# A minibinder against a Streptomyces peptidase, edit by edit

Our target is a Peptidase A2 domain-containing protein from Streptomyces: MVGDRDDPSASRTSPGAARDVPLRVIERDGRTLAFVPVSIEGRGPFSFALDTGASTSVVGEEVADRVGLERTGERRSVSGIIGTGEVPVARVDRWEVGEIRLDPGEVTVIDLGPPRGSRGIQGLLGSDVLSDFGSITVDYDDGTLTLPAT

Our starting design is a 73-residue minibinder: QNYYRGFLYDERTGEISFVEEDEKGDFDIVNPDTGERRILSLKELIEFLKANKGRYLLSLSNPYELILYVFNQ

A model of the two together, with the target as the first chain:
């Protein structure tokens, strides 16, 4: 017997609007990249690429300087195609994705060039942040990132 | 298929290109706005990034691992 239970629809008791984050999506030939609005220390929103493949979230150096993030003095290794690189680490005390507050934590800081509004990449929001929510849902057609209720 | 996929970000211009490794291990790079396309071997991609220090961010992953390439000067 083929089961006809739709897990998301059968258990939707809290699809709250406060848990939905708007996405902007660029797409070509089945390839996609999504962007989410991130506010840092009361500034923004900044355009962050949603990069669930990234184990470490990134803040662009101009953004980090603009909002005044303190570098910890630590450098963190990142894997690369030709070897391992090291990048500065900064602390973030207050930040949000959409209207959803994220826990304070550390990010890596990388020079991503000057700010370019919604067309540029001002940071990467990675699995180090998103894993705190457990399951996440990315709806590329509706332009929505859904985070579970806490 | 465990081919790498991701994007190449041009920090000077703000342009984003999609990147996908093909079955030969070459990287297919396409600008989604213009359709401009390049195919580079791994060696050519590395040489391109090294020749343009501090200009590009390359983020690649597959289902089993993530490679975030940062080429700072």
């Amino acid at each position: 017997m083929v089961g006809d239970r739709d897990d998301p629809s059968a258990s939707r008791t809290s699809p709250g609007a406060a848990r939905d984050v708007p996405l902007r999506v660029i797409e070509r030939d089945g390839r996609t990249l999504a962007f989410v609005p991130v506010s840092i220390e009361g500034r923004g929103p900044f355009s962050f690429a949603l990069d669930t493949g990234a184990s470490t979230s990134v803040v662009g150096e101009e953004v980090a300087d603009r909002v005044g993030l303190e570098r910890t003095g630590e450098r963190r290794s990142v894997s690369g195609i030709i070897g391992t690189g090291e990048v500065p680490v900064a602390r973030v005390d207050r930040w949000e994705v959409g209207e959803i507050r994220l826990d304070p934590g550390e990010v890596t800081v990388i020079d991503l060039g000057p700010p370019r509004g919604s067309r540029g990449i001002q940071g990467l929001l990675g699995s180090d942040v998103l894993s705190d929510f457990g399951s996440i849902t990315v709806d590329y057609d509706d332009g929505t990132l859904t985070l579970p209720a806490t | 298929q465990n081919y790498y996929r991701g994007f190449l970000y041009d920090e000077r211009t703000g342009e984003i290109s999609f990147v996908e490794e093909d079955e030969k291990g070459d990287f297919d790079i396409v600008n989604p706005d213009t359709g401009e396309r390049r195919i580079l071997s791994l060696k050519e991609l590395i040489e391109f990034l090294k020749a343009n220090k501090g200009r590009y961010l390359l983020s690649l992953s597959n289902p089993y691992e993530l490679i975030l390439y940062v080429f700072n000067q």

Let's walk around the site. On one side, target Ile26, Leu33, Phe35 and Ile121 form a hydrophobic patch, covered by binder Phe7, Tyr9, Ile16 and Phe18. Around it, target Arg28, Arg31 and Arg116 offer polar contacts. Elsewhere, the binder's helix rests on target Ile81 and Ile82, while its later strands and tail reach target Asp51, Gly53 and Ile110.

Every structure and outcome here is computed, and none has been measured. Edits are always to the binder, and we compare each mutant with the incumbent, the best design so far.

## 1. Phe7Arg and Glu20Gln

Binder Phe7 lies against target Leu33 and Ile121, and binder Glu20 forms a salt bridge with target Arg31. Swapping in Phe7Arg and Glu20Gln is predicted to leave a far weaker binder. No reliable pose emerges. Burying a charge in the hydrophobic patch is a plausible cause, though losing the salt bridge could contribute.

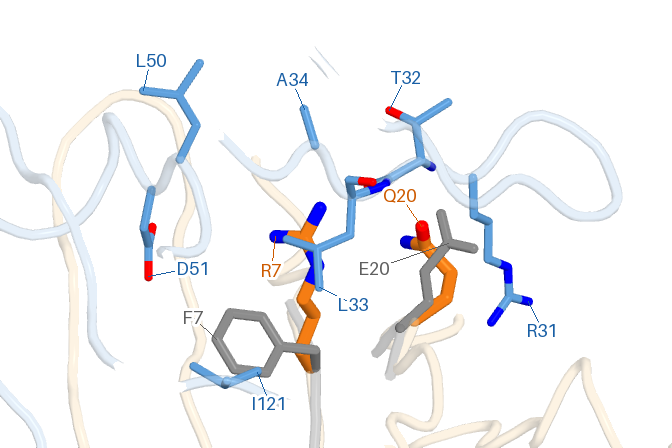
Phe7Arg and Glu20Gln on the incumbent's pose near target Arg31, Leu33 and Ile121, with old side chains gray, new ones orange and target residues blue. Only one of the repeated predictions is pictured each time, with dashes for its possible hydrogen bonds; the description keeps to bonds found in a majority of the models.

## 2. Phe18Thr and Val30Gln

Binder Phe18 spreads across target Ile26 to Arg28 and Arg31 to Leu33, while binder Val30 only grazes those arginines. On this prediction, Phe18Thr with Val30Gln would make binding much weaker. The binder's placement becomes uncertain. We might suspect that threonine cannot cover what the ring covers, but the edits come together.

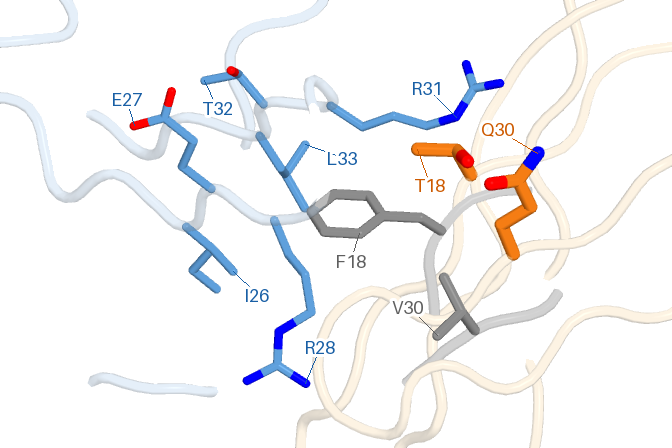
Phe18Thr and Val30Gln beside target Ile26, Arg28, Arg31 and Leu33.

## 3. Gly14Ile and Pro32Leu

Binder Gly14 skims target Arg116 and Arg119; binder Pro32 leans on target Arg28 and makes a backbone hydrogen bond with it. Relative to the incumbent, Gly14Ile with Pro32Leu probably binds far worse. We have no dependable pose to inspect. Perhaps the glycine allows a backbone shape that isoleucine resists.

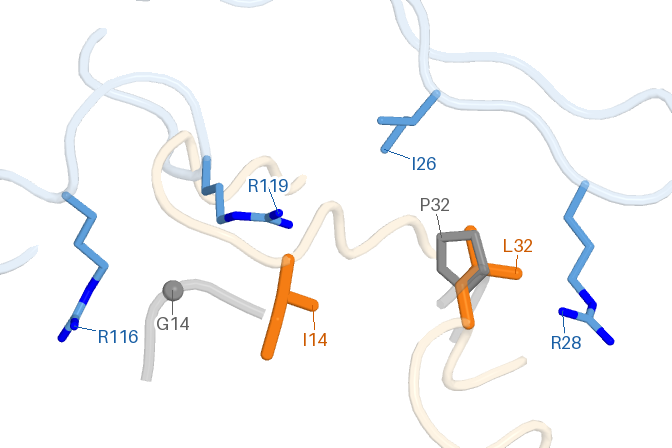
Gly14Ile and Pro32Leu on the incumbent's pose, near target Arg28, Arg116 and Arg119.

## 4. Phe7Arg and Arg12Ala

Now Phe7Arg, replacing the ring on target Leu33 and Ile121, comes with Arg12Ala, at a loop position with a backbone hydrogen bond to target Arg116. The computed call is greatly weakened binding, with no trustworthy pose. Alanine can still make backbone bonds, so suspicion falls on the charge at position 7.

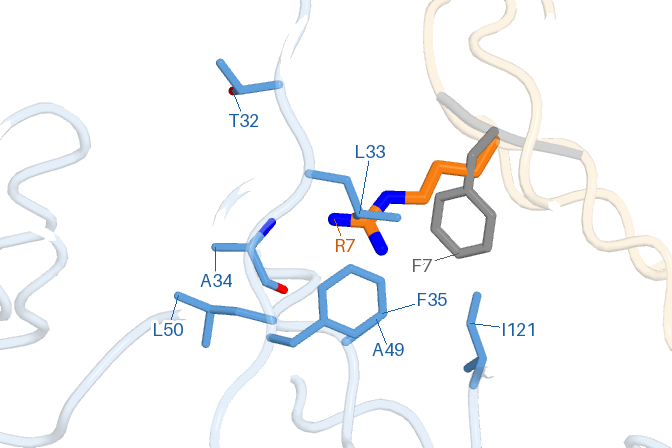
Phe7Arg on the incumbent's pose, among target Leu33, Phe35 and Ile121.

## 5. Tyr9Leu, Ile46Leu and Leu60Arg

Binder Tyr9 covers target Gly120 and Ile121, hydrogen bonding to the latter's backbone. Binder Ile46 meets target Ile81 and Ile82, and binder Leu60 brushes the former. Modelled with all three replaced, this mutant is seemingly a far weaker binder. Its pose is unresolved; losing tyrosine's hydrogen bond or introducing a charge could each be costly.

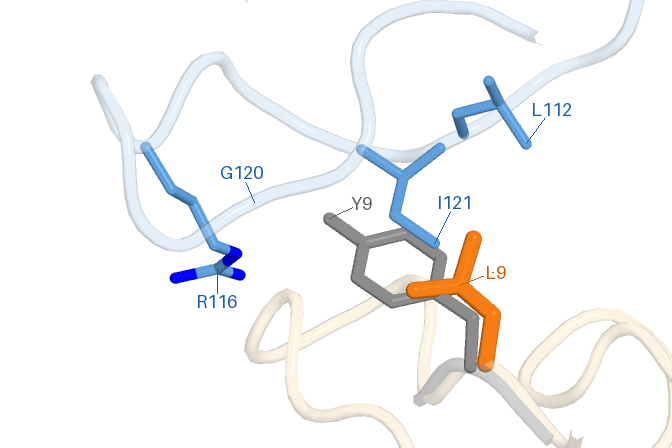
Tyr9Leu on the incumbent's pose, near target Leu112, Gly120 and Ile121.

## 6. Glu11Thr

Binder Glu11 sits in a loop close to target Asp111, touching target Leu112 and making a backbone hydrogen bond with target Arg116. Glu11Thr is predicted to be favorable for binding, and we carry it forward. Threonine keeps both contacts, and binder Ile67 settles against target Gly53 and Ser55. The likely benefit is relief from repulsion between neighboring negative charges.

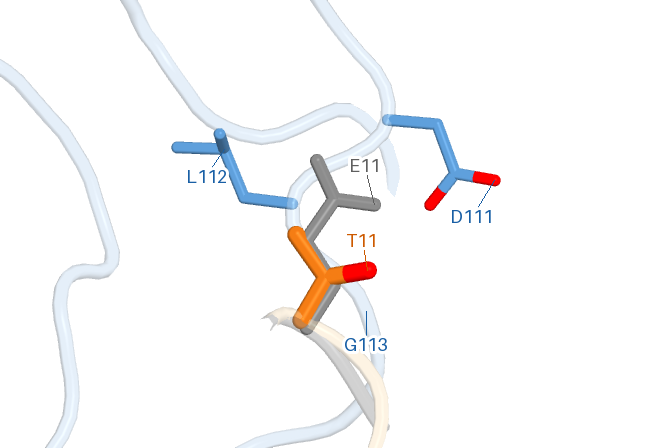
Glu11Thr beside target Asp111, Leu112 and Gly113.

## 7. Tyr9Leu, Arg12Pro and Gly35Pro

Binder Tyr9 holds target Gly120 and Ile121, binder Arg12 bonds to target Arg116, and binder Gly35 hardly reaches target Arg28. Swapping in these edits is expected to leave a much weaker binder. The proline at 12 retains its backbone bond, but binder Thr11 loses its own. Leucine meets target Leu112 instead of tyrosine's partners. Since both Tyr9Leu mutants fare badly, the tyrosine probably matters.

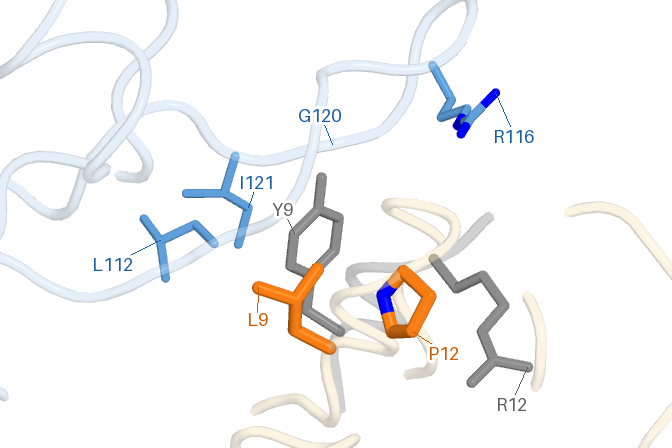
Tyr9Leu and Arg12Pro with target Leu112, Arg116 and Ile121.

## 8. Ile46Val

Ile46Val shortens a helix side chain resting on target Ile81 and Ile82. On this prediction, binding would be about the same, so the incumbent stays. Valine keeps only target Ile82, and binder Ile67 leaves target Gly53 to Ser55. Those lost contacts apparently count for little.

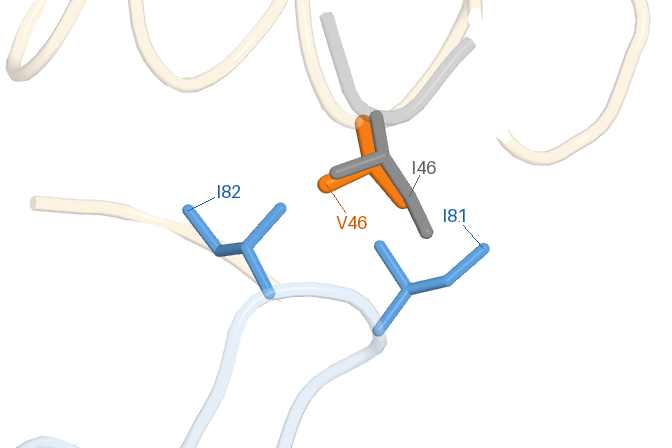
Ile46Val beside target Ile81 and Ile82.

## 9. Asp28Asn, Pro32Ile and Leu58Phe

Binder Asp28 forms a salt bridge with target Arg31, binder Pro32 sits on target Arg28, and binder Leu58 just grazes target Ile81. Relative to the incumbent, this mutant probably binds about the same, and we set it aside. The bridge disappears and binder Ile16 and Phe18 lose some packing. However, the new isoleucine keeps the backbone bond and reaches target Ile26, while the new phenylalanine engages target Ile81. Gains may offset losses.

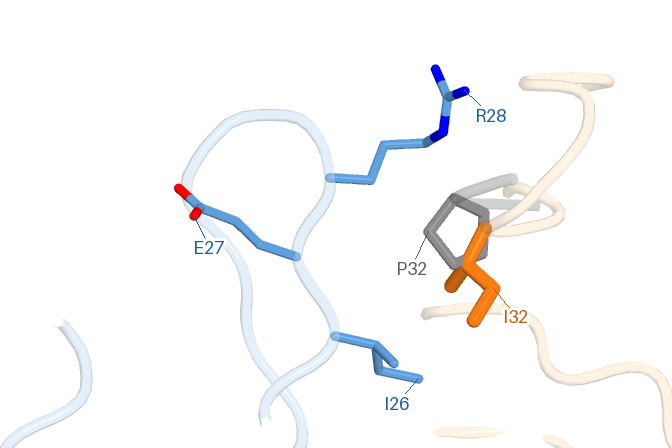
Pro32Ile with target Ile26, Glu27 and Arg28.

## 10. Phe71Ile

Phe71Ile changes a tail residue lying on target Val78 and Ile110. The computed call is essentially unchanged binding, and the incumbent stands. Isoleucine holds target Val78 and trades target Ile110 for Val87, suggesting that this surface has no special need for a ring.

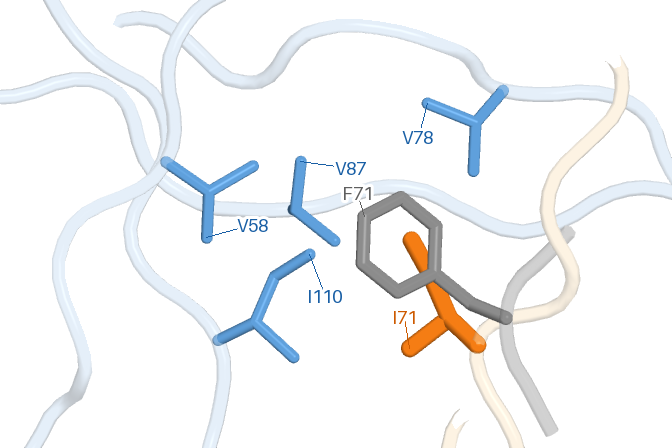
Phe71Ile among target Val78, Val87 and Ile110.

## 11. Phe7His

Phe7His alone alters the ring that contacts target Leu33 and Ile121. Modelled in complex, this mutant is seemingly a far weaker binder. The pose shifts, and histidine keeps target Leu33 but loses Ile121. Aromaticity alone appears insufficient: a smaller, more polar ring probably suits this greasy patch poorly.

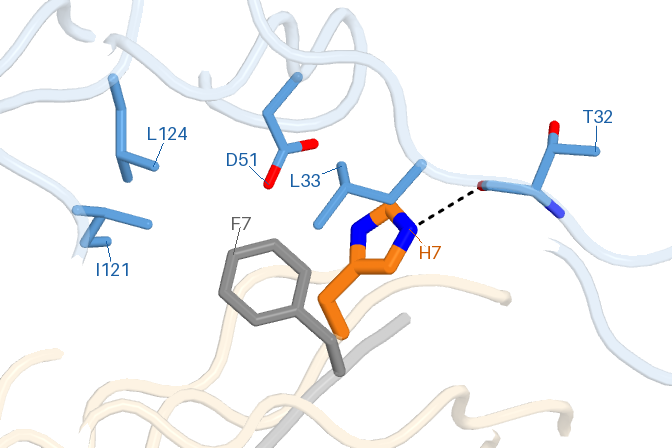
Phe7His near target Leu33, Ile121 and Leu124.

## 12. Pro32Ser and Val70Lys

Both positions are in loops, with binder Pro32 against target Arg28 and binder Val70 currently against target Gly80 and Ile81. Pro32Ser with Val70Lys is predicted to favor binding, and both join the incumbent. Serine preserves the backbone bond to target Arg28, and binder Asp33 adds another. Lysine lies along target Ile110 and bonds to the backbone of target Asp111. Either edit could explain the gain.

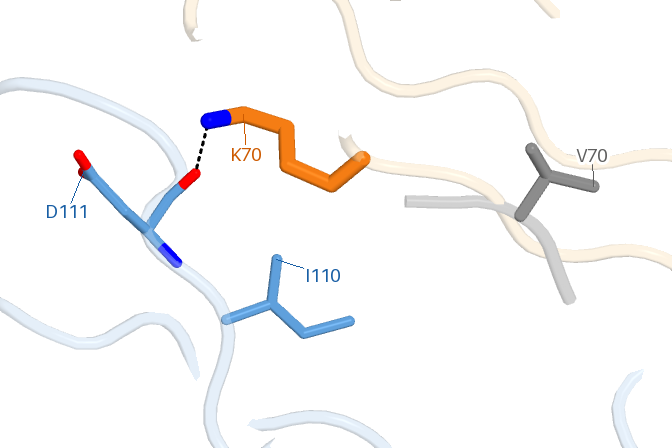
Val70Lys near target Ile110 and Asp111, with the earlier binder laid onto the mutant's pose.

## 13. Phe7Ala, Asn31Arg and Ile46Val

Binder Phe7 touches target Leu33 and Ile121, binder Asn31 makes a backbone bond with target Arg28, and binder Ile46 meets target Ile82. Swapping in all three edits is predicted to leave a weaker binder. Arginine keeps the bond and valine reaches target Ile81 and Ile82, but alanine makes no lasting contact. The missing ring is the likeliest cause.

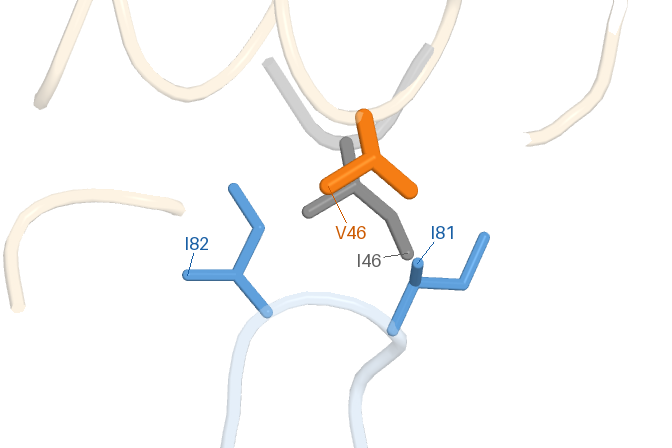
Ile46Val with target Ile81 and Ile82.

## 14. Ile16Val, Phe18Ile and Tyr69Met

Binder Ile16 and Phe18 share the patch around target Ile26 and Leu33, while binder Tyr69 covers target Gly80 and Ile82. On this prediction, the three edits would make binding far weaker. Valine loses target Leu33 and Phe35, isoleucine loses target Ile26 to Arg28, and methionine loses target Gly80. Thinner packing probably explains it, though we cannot apportion the blame here.

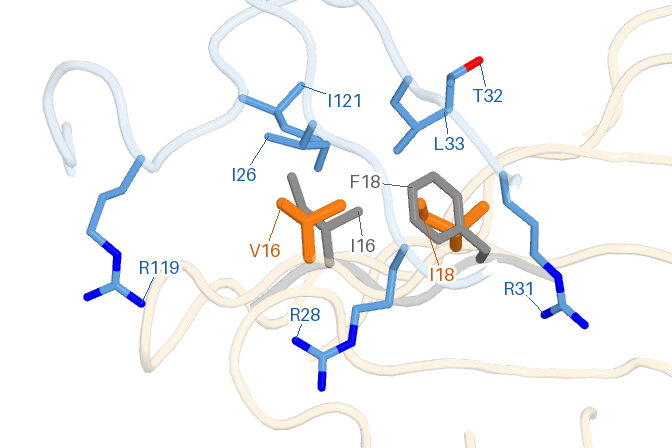
Phe18Ile and Ile16Val near target Ile26, Leu33 and Ile121.

## 15. Phe18Gln

Phe18Gln changes only the ring spanning the target strands that carry Ile26 and Leu33. Relative to the incumbent, it probably binds far worse. Glutamine hydrogen bonds with target Arg31 but abandons the rest of that surface. New polar bonds apparently cannot repay the loss of broad packing.

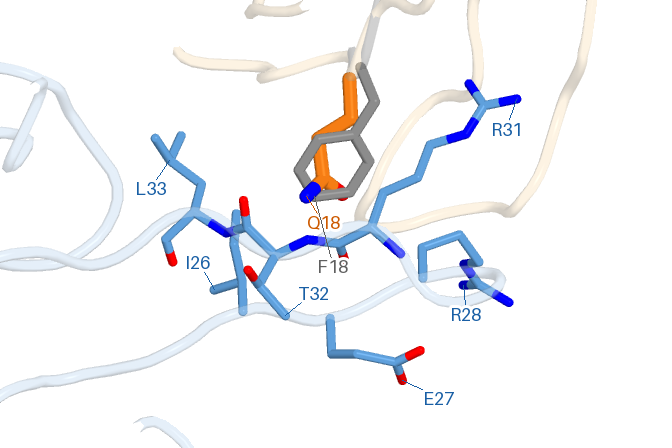
Phe18Gln beside target Ile26, Arg31 and Leu33.

## 16. Phe71Pro

Phe71Pro replaces a tail ring that now rests on target Ile82. The computed call is little change, so we keep the incumbent. Proline meets target Ile110, and binder Leu68 pairs its backbone with that of target Ser79 while leaving target Leu124. The rearrangement looks like an even trade.

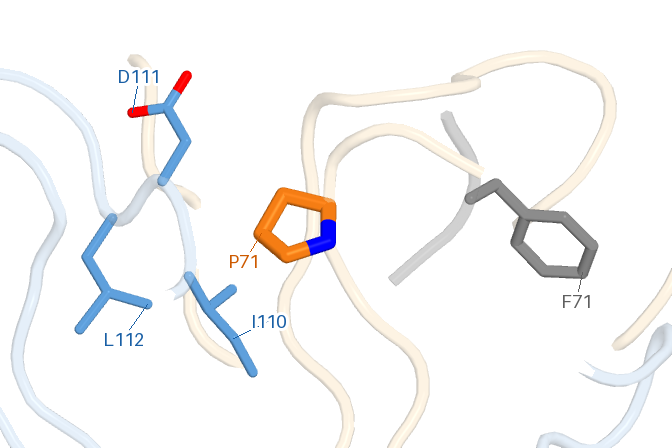
Phe71Pro near target Ile110 to Leu112, with the earlier binder laid onto the mutant's pose.

## 17. Tyr69Phe

Tyr69Phe removes the hydroxyl from a ring over target Gly80 and Ile82. The modelled mutant is seemingly no different as a binder, and is not retained. Phenylalanine keeps both partners and adds target Ile81, so the hydroxyl appears dispensable.

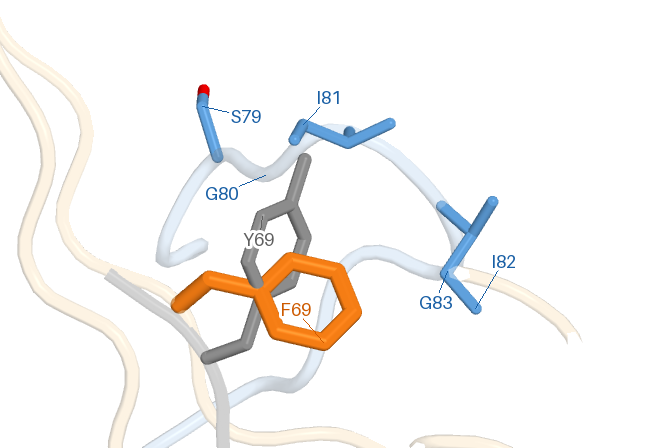
Tyr69Phe alongside target Gly80, Ile81 and Ile82.

## 18. Ile16Val

Binder Ile16 contacts target Ile26, Leu33, Phe35 and Ile121. Ile16Val alone is predicted to be roughly neutral, leaving the incumbent in place. Valine retains only target Ile26, so the contacts don't explain this tolerance. It does suggest that mutant 14 suffers mainly from its other edits, most plausibly Phe18Ile.

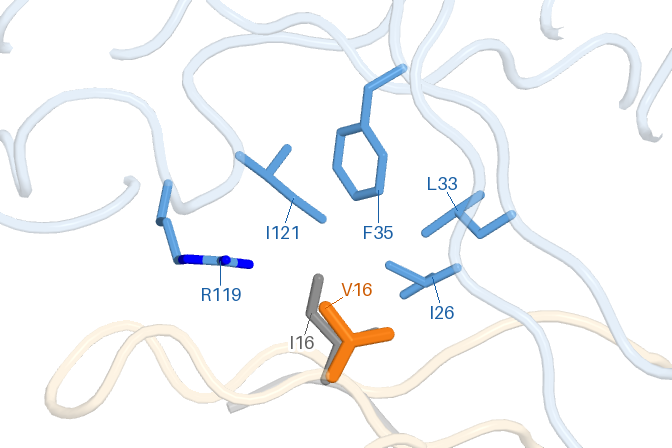
Ile16Val among target Ile26, Leu33, Phe35 and Ile121.

## 19. Leu66Ser, Lys70Val and Phe71Pro

Binder Leu66 lies on target Gly53 and Ala54, binder Lys70 engages target Ile110 and Asp111, and binder Phe71 touches target Ile82. Swapping in these edits is predicted to leave a stronger binder, and we keep all three.

Serine hydrogen bonds to the backbone of target Gly53. Valine and proline both meet target Ile110, with valine also reaching target Val87, and binder Leu68 gains target Val78 and backbone pairing with target Ser79. Because Phe71Pro alone is about neutral, the gain probably requires at least one of its companions.

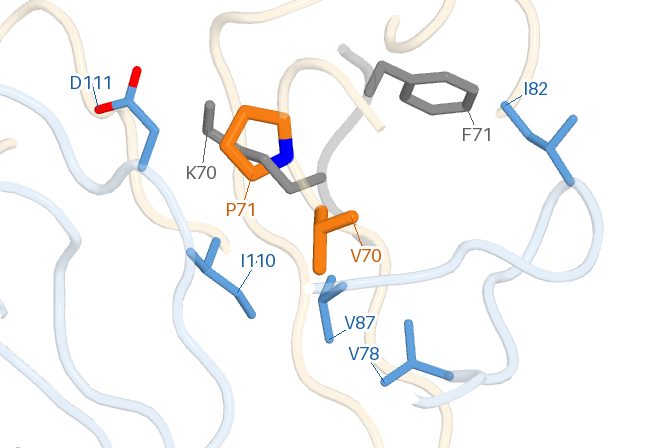
Lys70Val and Phe71Pro near target Val78, Val87 and Ile110.

## What this target wants

The best design of the series is mutant 19: QNYYRGFLYDTRTGEISFVEEDEKGDFDIVNSDTGERRILSLKELIEFLKANKGRYLLSLSNPYESILYVPNQ

It differs from the start by Glu11Thr, Pro32Ser, Leu66Ser and Phe71Pro, with position 70 back at valine. It is predicted to bind far better than the start, with a confidently modelled interface.

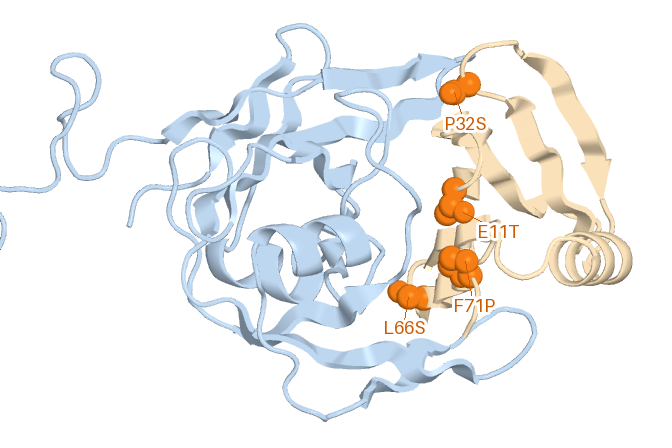
The whole final complex, with the target pale blue, the binder pale orange and side chains that differ from the start as orange spheres.

So what do the predictions favor? Above all, they favor large hydrophobic rings at binder positions 7 and 18, covering the target patch around Ile26, Leu33 and Ile121. Every mutant with a smaller or more polar residue there fares worse, and single edits support this at both positions. Binder Tyr9, combining packing with a hydrogen bond, also looks worth keeping, although it never changes alone.

Around that core, the predictions favor neutral threonine over an acid at binder position 11, near target Asp111, and the preferred designs keep backbone bonds to target Arg28 and Arg116. Serines at binder positions 32 and 66 and a compact nonpolar tail against target Val87 and Ile110 are favored in combination, with their separate contributions unresolved.

Binder positions 16, 46 and 69 tolerate conservative hydrophobic edits, and position 71 accepts quite different nonpolar shapes. What the predictions warn against is stripping the core of its rings, bringing polarity into the hydrophobic patch, or setting a negative charge beside target Asp111.